# Reshaping an antibody interface against SdhE

The target is FAD assembly factor SdhE from Betaproteobacteria: MGETPSHSLDAAASPLLDERALSKLHWRCRRGLLENDLFIEQFFTRFEPQLTQRHASGLLALMDLADNDLLDLLLRRREPEAPLDTEEVREVLGMLRQGGSGAATPSH

The starting antibody Fv, with each chain numbered sequentially, is: VH: QVQLVQSGAEVKKPGASVKVSCKGSGYTFDDADIHWVRQAPGQRLEWIGEIDPDFDYKKYNQKFKGRVTLTVDISASTAYMELSSLRSEDTAVYYCARVDMAILGAFDIWGQGTLVTVSS VL: DVVMTQSPLSLPVTPGEPASISCRSSQSLQDSKGNIYFNWYLQKPGQSPQLLIYGASNRASGVPDRFSGSGSGTDFTLKISRVEAEDVGVYYCMQNNISPYTFGQGTKVEIK

Computed backbone of the complex, before any changes:
């Protein structure tokens, strides 16, 4: 859906995920397409200690996409549209794109 | 010791709904996801969907989307599968199963199965 | 959906003899880290399925060492080195790499 302002939920610090929750989250993010899986593994390597419930919510929404649709977002070929375009999704998509920056990043 | 115990057999008419329960014991219920699988007579096993008791996470086989609802009651250590708009081809044994990420998401414990018969 | 194809579908055996069941998937079941999301289950007569092999080659807890699994990519094999009477039932391969998770047709192992 579109963004819904939620003053206390969206702006407040979300609880950090504990080890069990991180393991479950990582499990749910595995993908059959190698490029997607590499982005996701770099994301967990870089950000795992700081992941929150809010991050998990946004990430799982992205994981409902087909592999090619997810890859298009990761490679910046498309941007999220309703109902996917939420603050949670935008935040984690930005984080995922950081882990994959380089060969796919437009330069010049 | 670790077990999943399912509710008893059901006989339903076409168009009705059925709700099958799956109670876990011998482990911390919200530590593991519950999956649902069915087996029609003489047919292969068919995955219905999964639910994480802890995270309000559900995923459904698209074949059943719109007709199946998975829920949990953590305080009762019980998962539920409700299938609506029943048809005769929904006659099957319905299983719940626990997954373990330490063994790569395999189904390590299965319920005893619940026969649902849909007949006019 | 990933199609899982078992061979043979019926396997009459003599106790003490080896048995072998193969399963092919329509897509690779291996992730970027080399983990393989392929399992074998046994459904004994009148019982629920029980896990035998996970990750293509790892025996589940309590499974006798006469059961072994192998394979990678799209081709997988379950072997029973010496079939015992208690091994009769229907063996199913299963993939849990790509949703929806899917099973093979089953291989009925029975004493001839």
């Amino acid at each position: 859906m579109g963004e819904t302002p939620s003053h206390s939920l969206d702006a407040a610090a979300s609880p950090l995920l504990d080890e069990r929750a991180l393991s479950k989250l990582h499990w749910r993010c595995r993908r059959g397409l190698l490029e997607n899986d590499l982005f996701i593994e770099q994301f967990f390597t870089r950000f795992e200690p700081q992941l929150t419930q809010r991050h998990a919510s946004g990430l799982l929404a992205l994981m409902d996409l087909a592999d090619n649709d997810l890859l298009d977002l990761l490679l910046r070929r498309r941007e999220p549209e309703a109902p996917l375009d939420t603050e949670e999704v935008r935040e984690v998509l930005g984080m995922l794109r950081q882990g994959g920056s380089g060969a796919a990043t437009p330069s010049h | 010791q670790v077990q999943l115990v399912q509710s008893g057999a059901e006989v339903k008419k076409p168009g009705a709904s059925v709700k099958v329960s799956c109670k876990g014991s011998g482990y911390t219920f919200d530590d593991a996801d519950i999956h649902w699988v069915r087996q029609a007579p003489g047919q292969r096993l068919e995955w219905i969907g999964e639910i994480d008791p802890d995270f309000d996470y559900k995923k459904y086989n698209q074949k059943f989307k719109g007709r199946v609802t998975l829920t949990v009651d953590i305080s009762a250590s019980t998962a539920y599968m409700e299938l609506s708009s029943l048809r005769s081809e929904d006659t099957a044994v319905y299983y719940c199963a626990r997954v373990d990420m330490a063994i790569l998401g395999a189904f390590d414990i299965w319920g005893q199965g619940t026969l649902v018969t849909v007949s006019s | 959906d990933v199609v899982m194809t078992q061979s043979p579908l019926s396997l009459p055996v003599t106790p003490g003899e080896p048995a072998s069941i193969s399963c092919r998937s329509s897509q690779s079941l291996q992730d970027s880290k080399g983990n393989i999301y392929f399992n074998w289950y046994l459904q004994k007569p009148g019982q629920s399925p029980q896990l035998l092999i996970y990750g293509a080659s790892n025996r589940a807890s309590g499974v006798p060492d006469r059961f072994s699994g192998s394979g990678s990519g799209t081709d997988f094999t379950l072997k029973i080195s010496r079939v015992e009477a208690e091994d009769v039932g229907v063996y199913y391969c299963m993939q849990n790499n790509i949703s929806p998770y899917t099973f093979g047709q089953g291989t009925k192992v029975e004493i001839k």

Every structure here is computed rather than measured, and each effect reflects how a prediction model rates the interface.

## The heavy chain along the target's basic helix

The first step puts proline in place of heavy Asp30, which makes backbone hydrogen bonds with target Arg20 and Lys24, and leucine in place of heavy Phe55, which rests against target Ala21 and Lys24. The predicted effect is neutral, so the starting antibody remains the working design. Proline keeps only the Lys24 bond and leucine merely grazes the surface, though a new salt bridge from heavy Asp33 to target Lys24 may compensate.

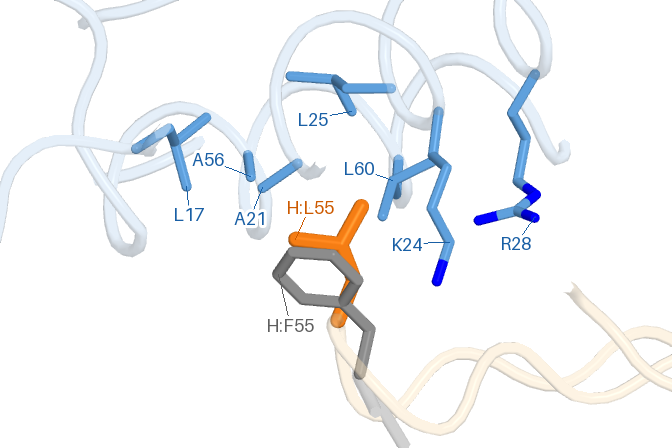
Leucine (orange) in place of heavy Phe55 (gray), with target residues including Ala21, Lys24 and Leu60 in blue. Only one of the repeated predictions is pictured each time, with dashes for its possible hydrogen bonds; a bond that most other predictions lack is treated as absent in the text.

Next come glutamate in place of heavy Tyr57, which lies against target Arg28 and Leu60, and isoleucine in place of heavy Leu104, which brushes target Trp27. Here the predicted effect is negative. The model cannot place this antibody reliably, so contacts offer no explanation. Losing the aromatic ring is a plausible cause, but the isoleucine may also matter.

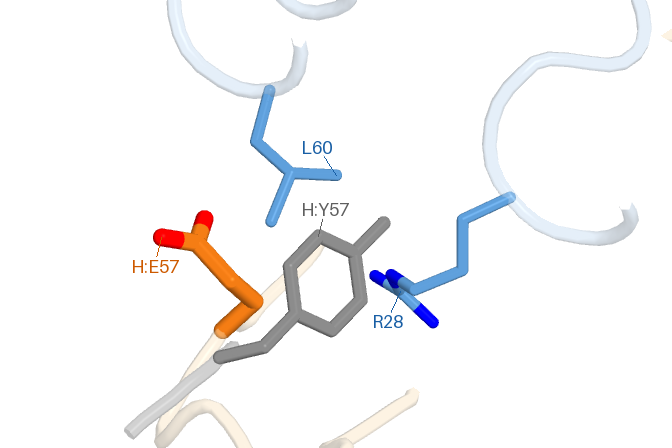
Glutamate in place of heavy Tyr57, with target Arg28 and Leu60.

Histidine in place of heavy Asp31, a salt-bridge partner of target Arg20, is paired with asparagine in place of heavy Asp100, which has no lasting target contact. The pair has a neutral predicted effect. Histidine leans on Arg20 and asparagine stays out of contact, suggesting that this salt bridge is dispensable.

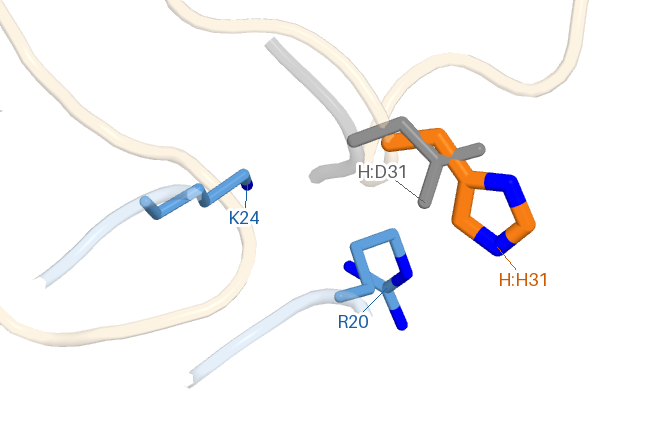
Histidine in place of heavy Asp31, near target Arg20 and Lys24.

In heavy CDR3, lysine goes in place of Met101 and methionine in place of Leu104. The original methionine covers target Ser23, Lys24 and Trp27, while the leucine just reaches Trp27. The predicted effect is negligible. Lysine keeps only the Trp27 contact, perhaps through its hydrocarbon stem, and the new methionine stays peripheral.

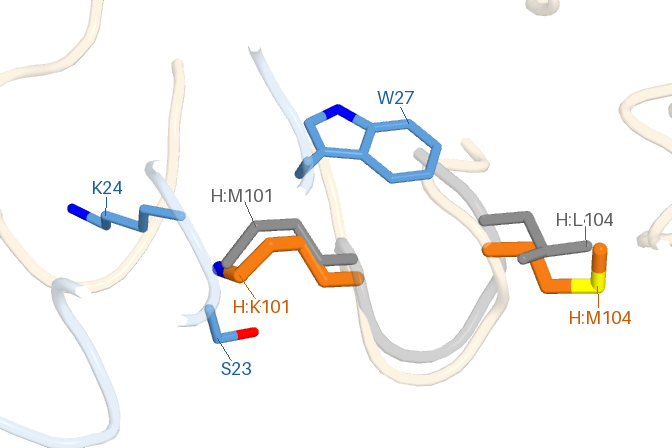
Lysine and methionine in place of heavy Met101 and Leu104, with target Ser23, Lys24 and Trp27.

Another step tries glycine in place of heavy Asp31, which pairs with target Arg20, and tyrosine in place of light Asn96, which has a backbone hydrogen bond with target Arg30. Again the predicted effect is neutral. Glycine makes backbone bonds with target Arg20 and Lys24, while tyrosine keeps the Arg30 bond and reaches target Trp27. Heavy Met101 loses some packing, which may offset those gains.

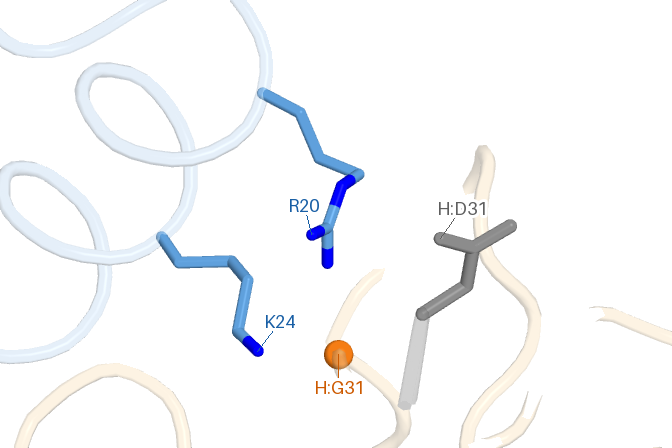
Glycine in place of heavy Asp31, beside target Arg20 and Lys24.

## Around target Lys24, Arg28 and Arg30

Heavy Asp52 lies against target Lys24 and Arg28, forming salt bridges with both. Threonine goes in its place, together with isoleucine in place of heavy Leu104 at the edge of target Trp27. The predicted effect is negative, and no trustworthy arrangement of the complex emerges. Threonine may give up the charge pairing without adding much surface, although the same isoleucine appears in both setbacks so far.

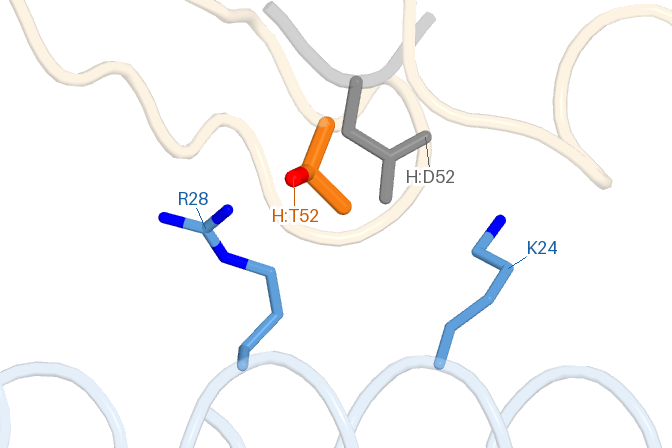
Threonine in place of heavy Asp52, with target Lys24 and Arg28.

Three changes follow: glutamate in place of heavy Asp54, which bridges to target Arg20; glycine in place of heavy Leu104, which skims target Trp27; and leucine in place of light Asp31, which sits near the similarly charged target Asp37. Together their predicted effect is neutral. Glutamate switches to target Lys24, glycine stays marginal, and leucine meets target Arg30 and Asp37. Relieving the repulsion seems either minor or cancelled by the other changes.

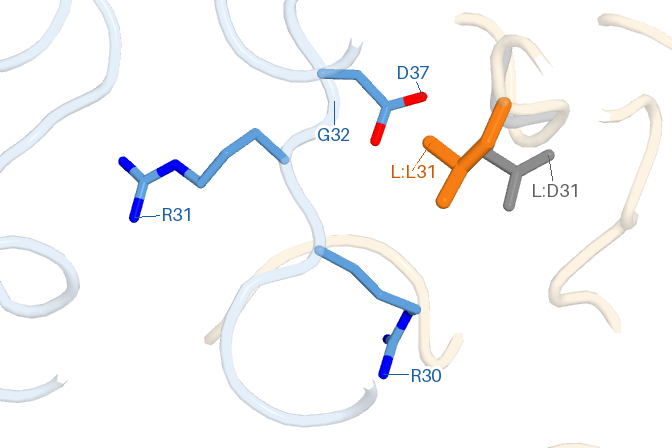
Leucine in place of light Asp31, near target Arg30, Arg31, Gly32 and Asp37.

Heavy CDR2 now receives tryptophan in place of Asp52 and leucine in place of Phe55. The aspartate pairs with target Lys24 and Arg28, and the phenylalanine touches target Ala21 and Lys24. The predicted effect is positive, and both changes enter the working design.

Tryptophan spreads across target Lys24, Leu25, Arg28 and Leu60, while leucine reaches target Gln53 and Ala56. Lysine and arginine have long hydrocarbon stems, so a broad ring covering them may outweigh the lost salt bridges. The leucine brings no gain in the first step, which points toward tryptophan or the combination, but neither is tested alone.

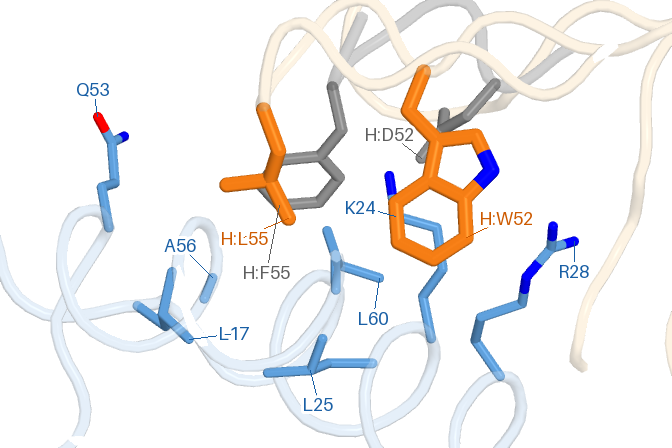
Tryptophan and leucine in place of heavy Asp52 and Phe55, with target Lys24, Leu25, Arg28, Gln53, Ala56 and Leu60.

On that background, isoleucine goes in place of heavy Met101, now touching target Lys24 and Trp27, and phenylalanine in place of light Asn97, which hydrogen-bonds to target Arg30. With a positive predicted effect, this pair is also carried forward. Isoleucine extends the packing to target Ser23, and phenylalanine lies over target Arg31 and Gly32. Light Ser32 gains a backbone-to-backbone bond with target Arg31 and contact with target Leu34. A closer fit by either chain could explain the gain.

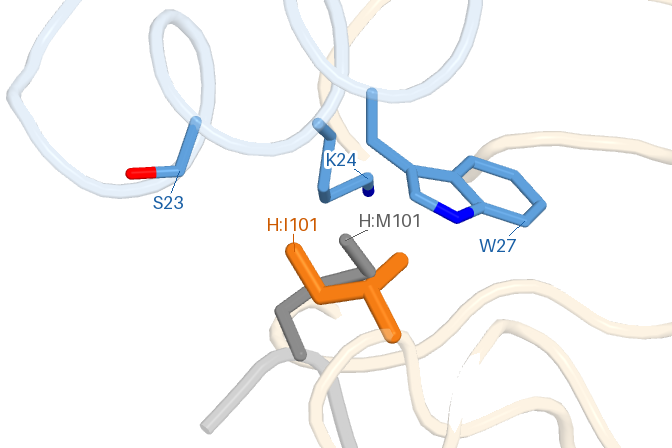
Isoleucine in place of heavy Met101, beside target Ser23, Lys24 and Trp27.

The next step puts leucine in place of heavy Val99, which makes no consistent contact; leucine in place of light Asp31, which grazes the target loop from Arg30 to Gly32; and glutamate in place of light Tyr37, which rests on target Arg30. Its predicted effect is positive, and the working design takes all three.

Heavy Leu99 reaches target Trp27, light Leu31 settles against target Arg30 and Arg31, and light Glu37 adds a salt bridge to Arg30 while preserving the packing there. Combining nonpolar contact with a complementary charge probably helps, though the contributions cannot be separated.

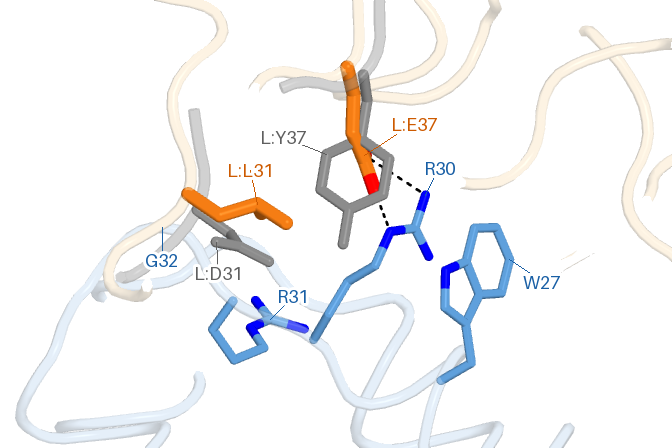
Leucine and glutamate in place of light Asp31 and Tyr37, with target Trp27, Arg30, Arg31 and Gly32.

## The heavy loops beside target Arg20 and Lys24

Valine goes in place of heavy Asp31, which pairs with target Arg20 and has a backbone bond with target Lys24, and glutamate in place of heavy Asp54, now bridging to that lysine. The predicted effect is neutral, and neither is kept. Valine retains only the backbone bond. Glutamate bridges to both Arg20 and Lys24 but approaches the negatively charged target Asp18, so gains and losses may cancel.

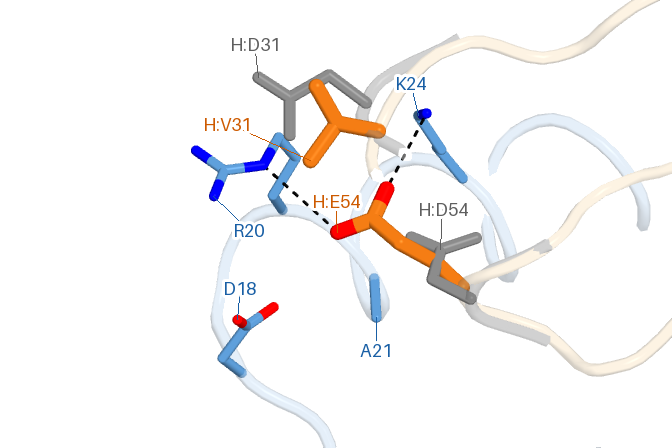
Glutamate and valine in place of heavy Asp54 and Asp31, near target Asp18, Arg20 and Lys24.

Heavy Trp52 now covers target Lys24, Trp27 and Arg28. Arginine goes in its place, alongside phenylalanine in place of light Leu31, which touches target Arg30 and Arg31, and threonine in place of light Asn96, backbone-bonded to Arg30. The predicted effect is strongly negative, leaving no dependable structure to inspect. A positive charge facing the target's lysine and arginine is a likely problem, though the light-chain changes could contribute.

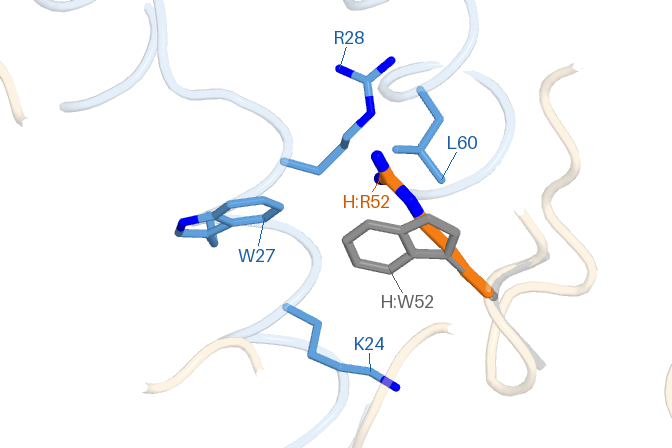
Arginine in place of heavy Trp52, overlaid on the earlier design's pose with target Lys24, Trp27, Arg28 and Leu60.

Glutamate in place of heavy Asp54, the partner of target Lys24, returns with glycine in place of heavy Ala106, which has no persistent target contact. This combination has a strongly negative predicted effect. Glutamate lacks the salt bridge and sits near target Asp18, heavy Trp52 shifts off target Trp27, and heavy Leu55 leaves target Lys24 and Leu25. Since the same glutamate is tolerated twice before, glycine may be loosening heavy CDR3, or the two changes may interact badly.

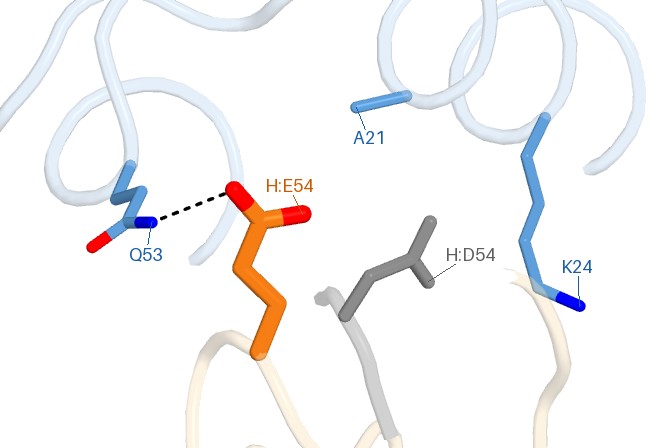
Glutamate in place of heavy Asp54, with target Ala21, Lys24 and Gln53.

## Light CDR1 and the flank of heavy CDR2

Light Ser32 bonds backbone to backbone with target Arg31, touches target Leu34 and hydrogen-bonds to target Asp37. Leucine goes in its place, with asparagine in place of heavy Asp56, which lightly brushes target Gln53. The predicted effect comes out negative. Leucine keeps only the Leu34 contact, asparagine makes no stable contact, and heavy Leu55 loses several partners. The missing hydrogen bonds are a plausible cause.

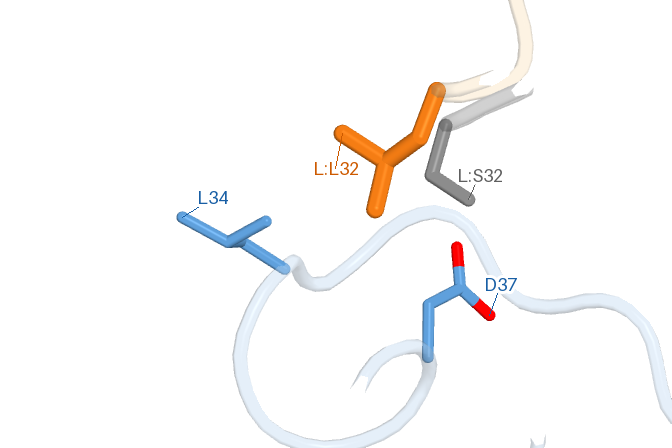
Leucine in place of light Ser32 near target Leu34 and Asp37, with the old binder overlaid on the new pose.

Tryptophan in place of that same light Ser32 comes with tryptophan in place of heavy Asp31, which engages target Arg20 and Lys24, and histidine in place of heavy Lys59, which forms a salt bridge with target Asp64. For this set, the predicted effect is negative.

Light Trp32 still contacts target Leu34 and Asp37 but lacks the backbone bond to target Arg31. Heavy Trp31 only rests on target Arg20, and heavy His59 trades the salt bridge for a hydrogen bond. Both serine replacements lose the backbone pairing, suggesting that bulk fits poorly here, though neither is tried alone.

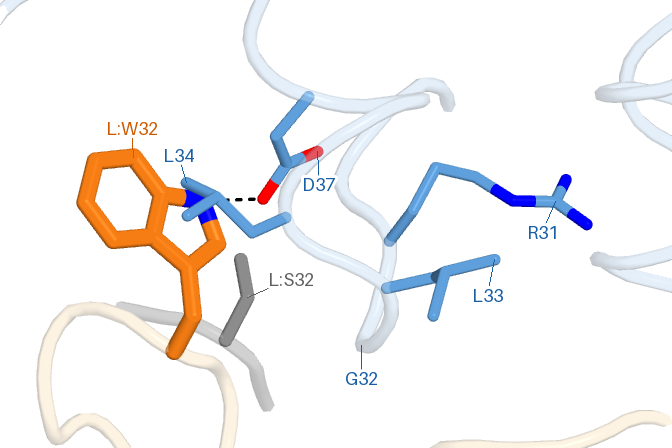
Tryptophan in place of light Ser32, with target Arg31, Leu34 and Asp37.

## The whole interface

The best design has Trp52, Leu55, Leu99 and Ile101 in the heavy chain and Leu31, Glu37 and Phe97 in the light chain. Relative to the start, the predicted effect is strongly positive, with moderate confidence in the modelled interface.

Its sequence is: VH: QVQLVQSGAEVKKPGASVKVSCKGSGYTFDDADIHWVRQAPGQRLEWIGEIWPDLDYKKYNQKFKGRVTLTVDISASTAYMELSSLRSEDTAVYYCARLDIAILGAFDIWGQGTLVTVSS VL: DVVMTQSPLSLPVTPGEPASISCRSSQSLQLSKGNIEFNWYLQKPGQSPQLLIYGASNRASGVPDRFSGSGSGTDFTLKISRVEAEDVGVYYCMQNFISPYTFGQGTKVEIK

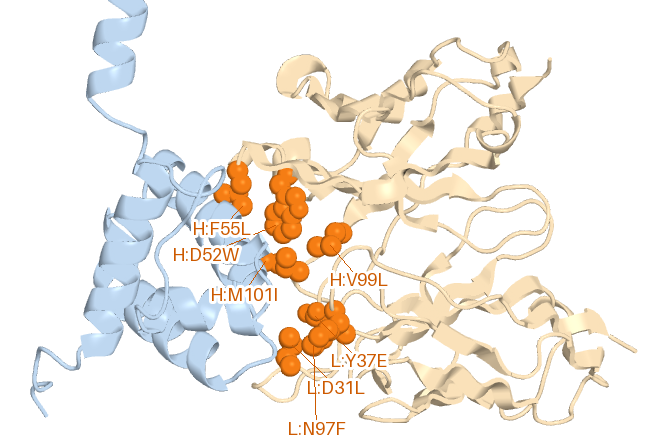
The final complex, with the target pale blue, the binder pale orange and the changed side chains as orange spheres.

Against SdhE, the predictions favor nonpolar packing along the target helix around Lys24, Trp27 and Arg28: aromatic rings at heavy 52 and 57, and aliphatic side chains at heavy 55, 99 and 101. At the target's Arg30 to Gly32 loop, they favor hydrophobic residues at light 31 and 97, an acid at light 37 and a small polar residue at light 32. Retained salt bridges join heavy Asp33 and Asp54 to target Lys24, heavy Lys59 to target Asp64, and light Lys33 to target Glu41.

Heavy 31 tolerates several side chains. The likely things to avoid, each inferred from combined changes, are arginine or threonine at heavy 52, glutamate at heavy 57, isoleucine at heavy 104, glycine at heavy 106 and bulk at light 32.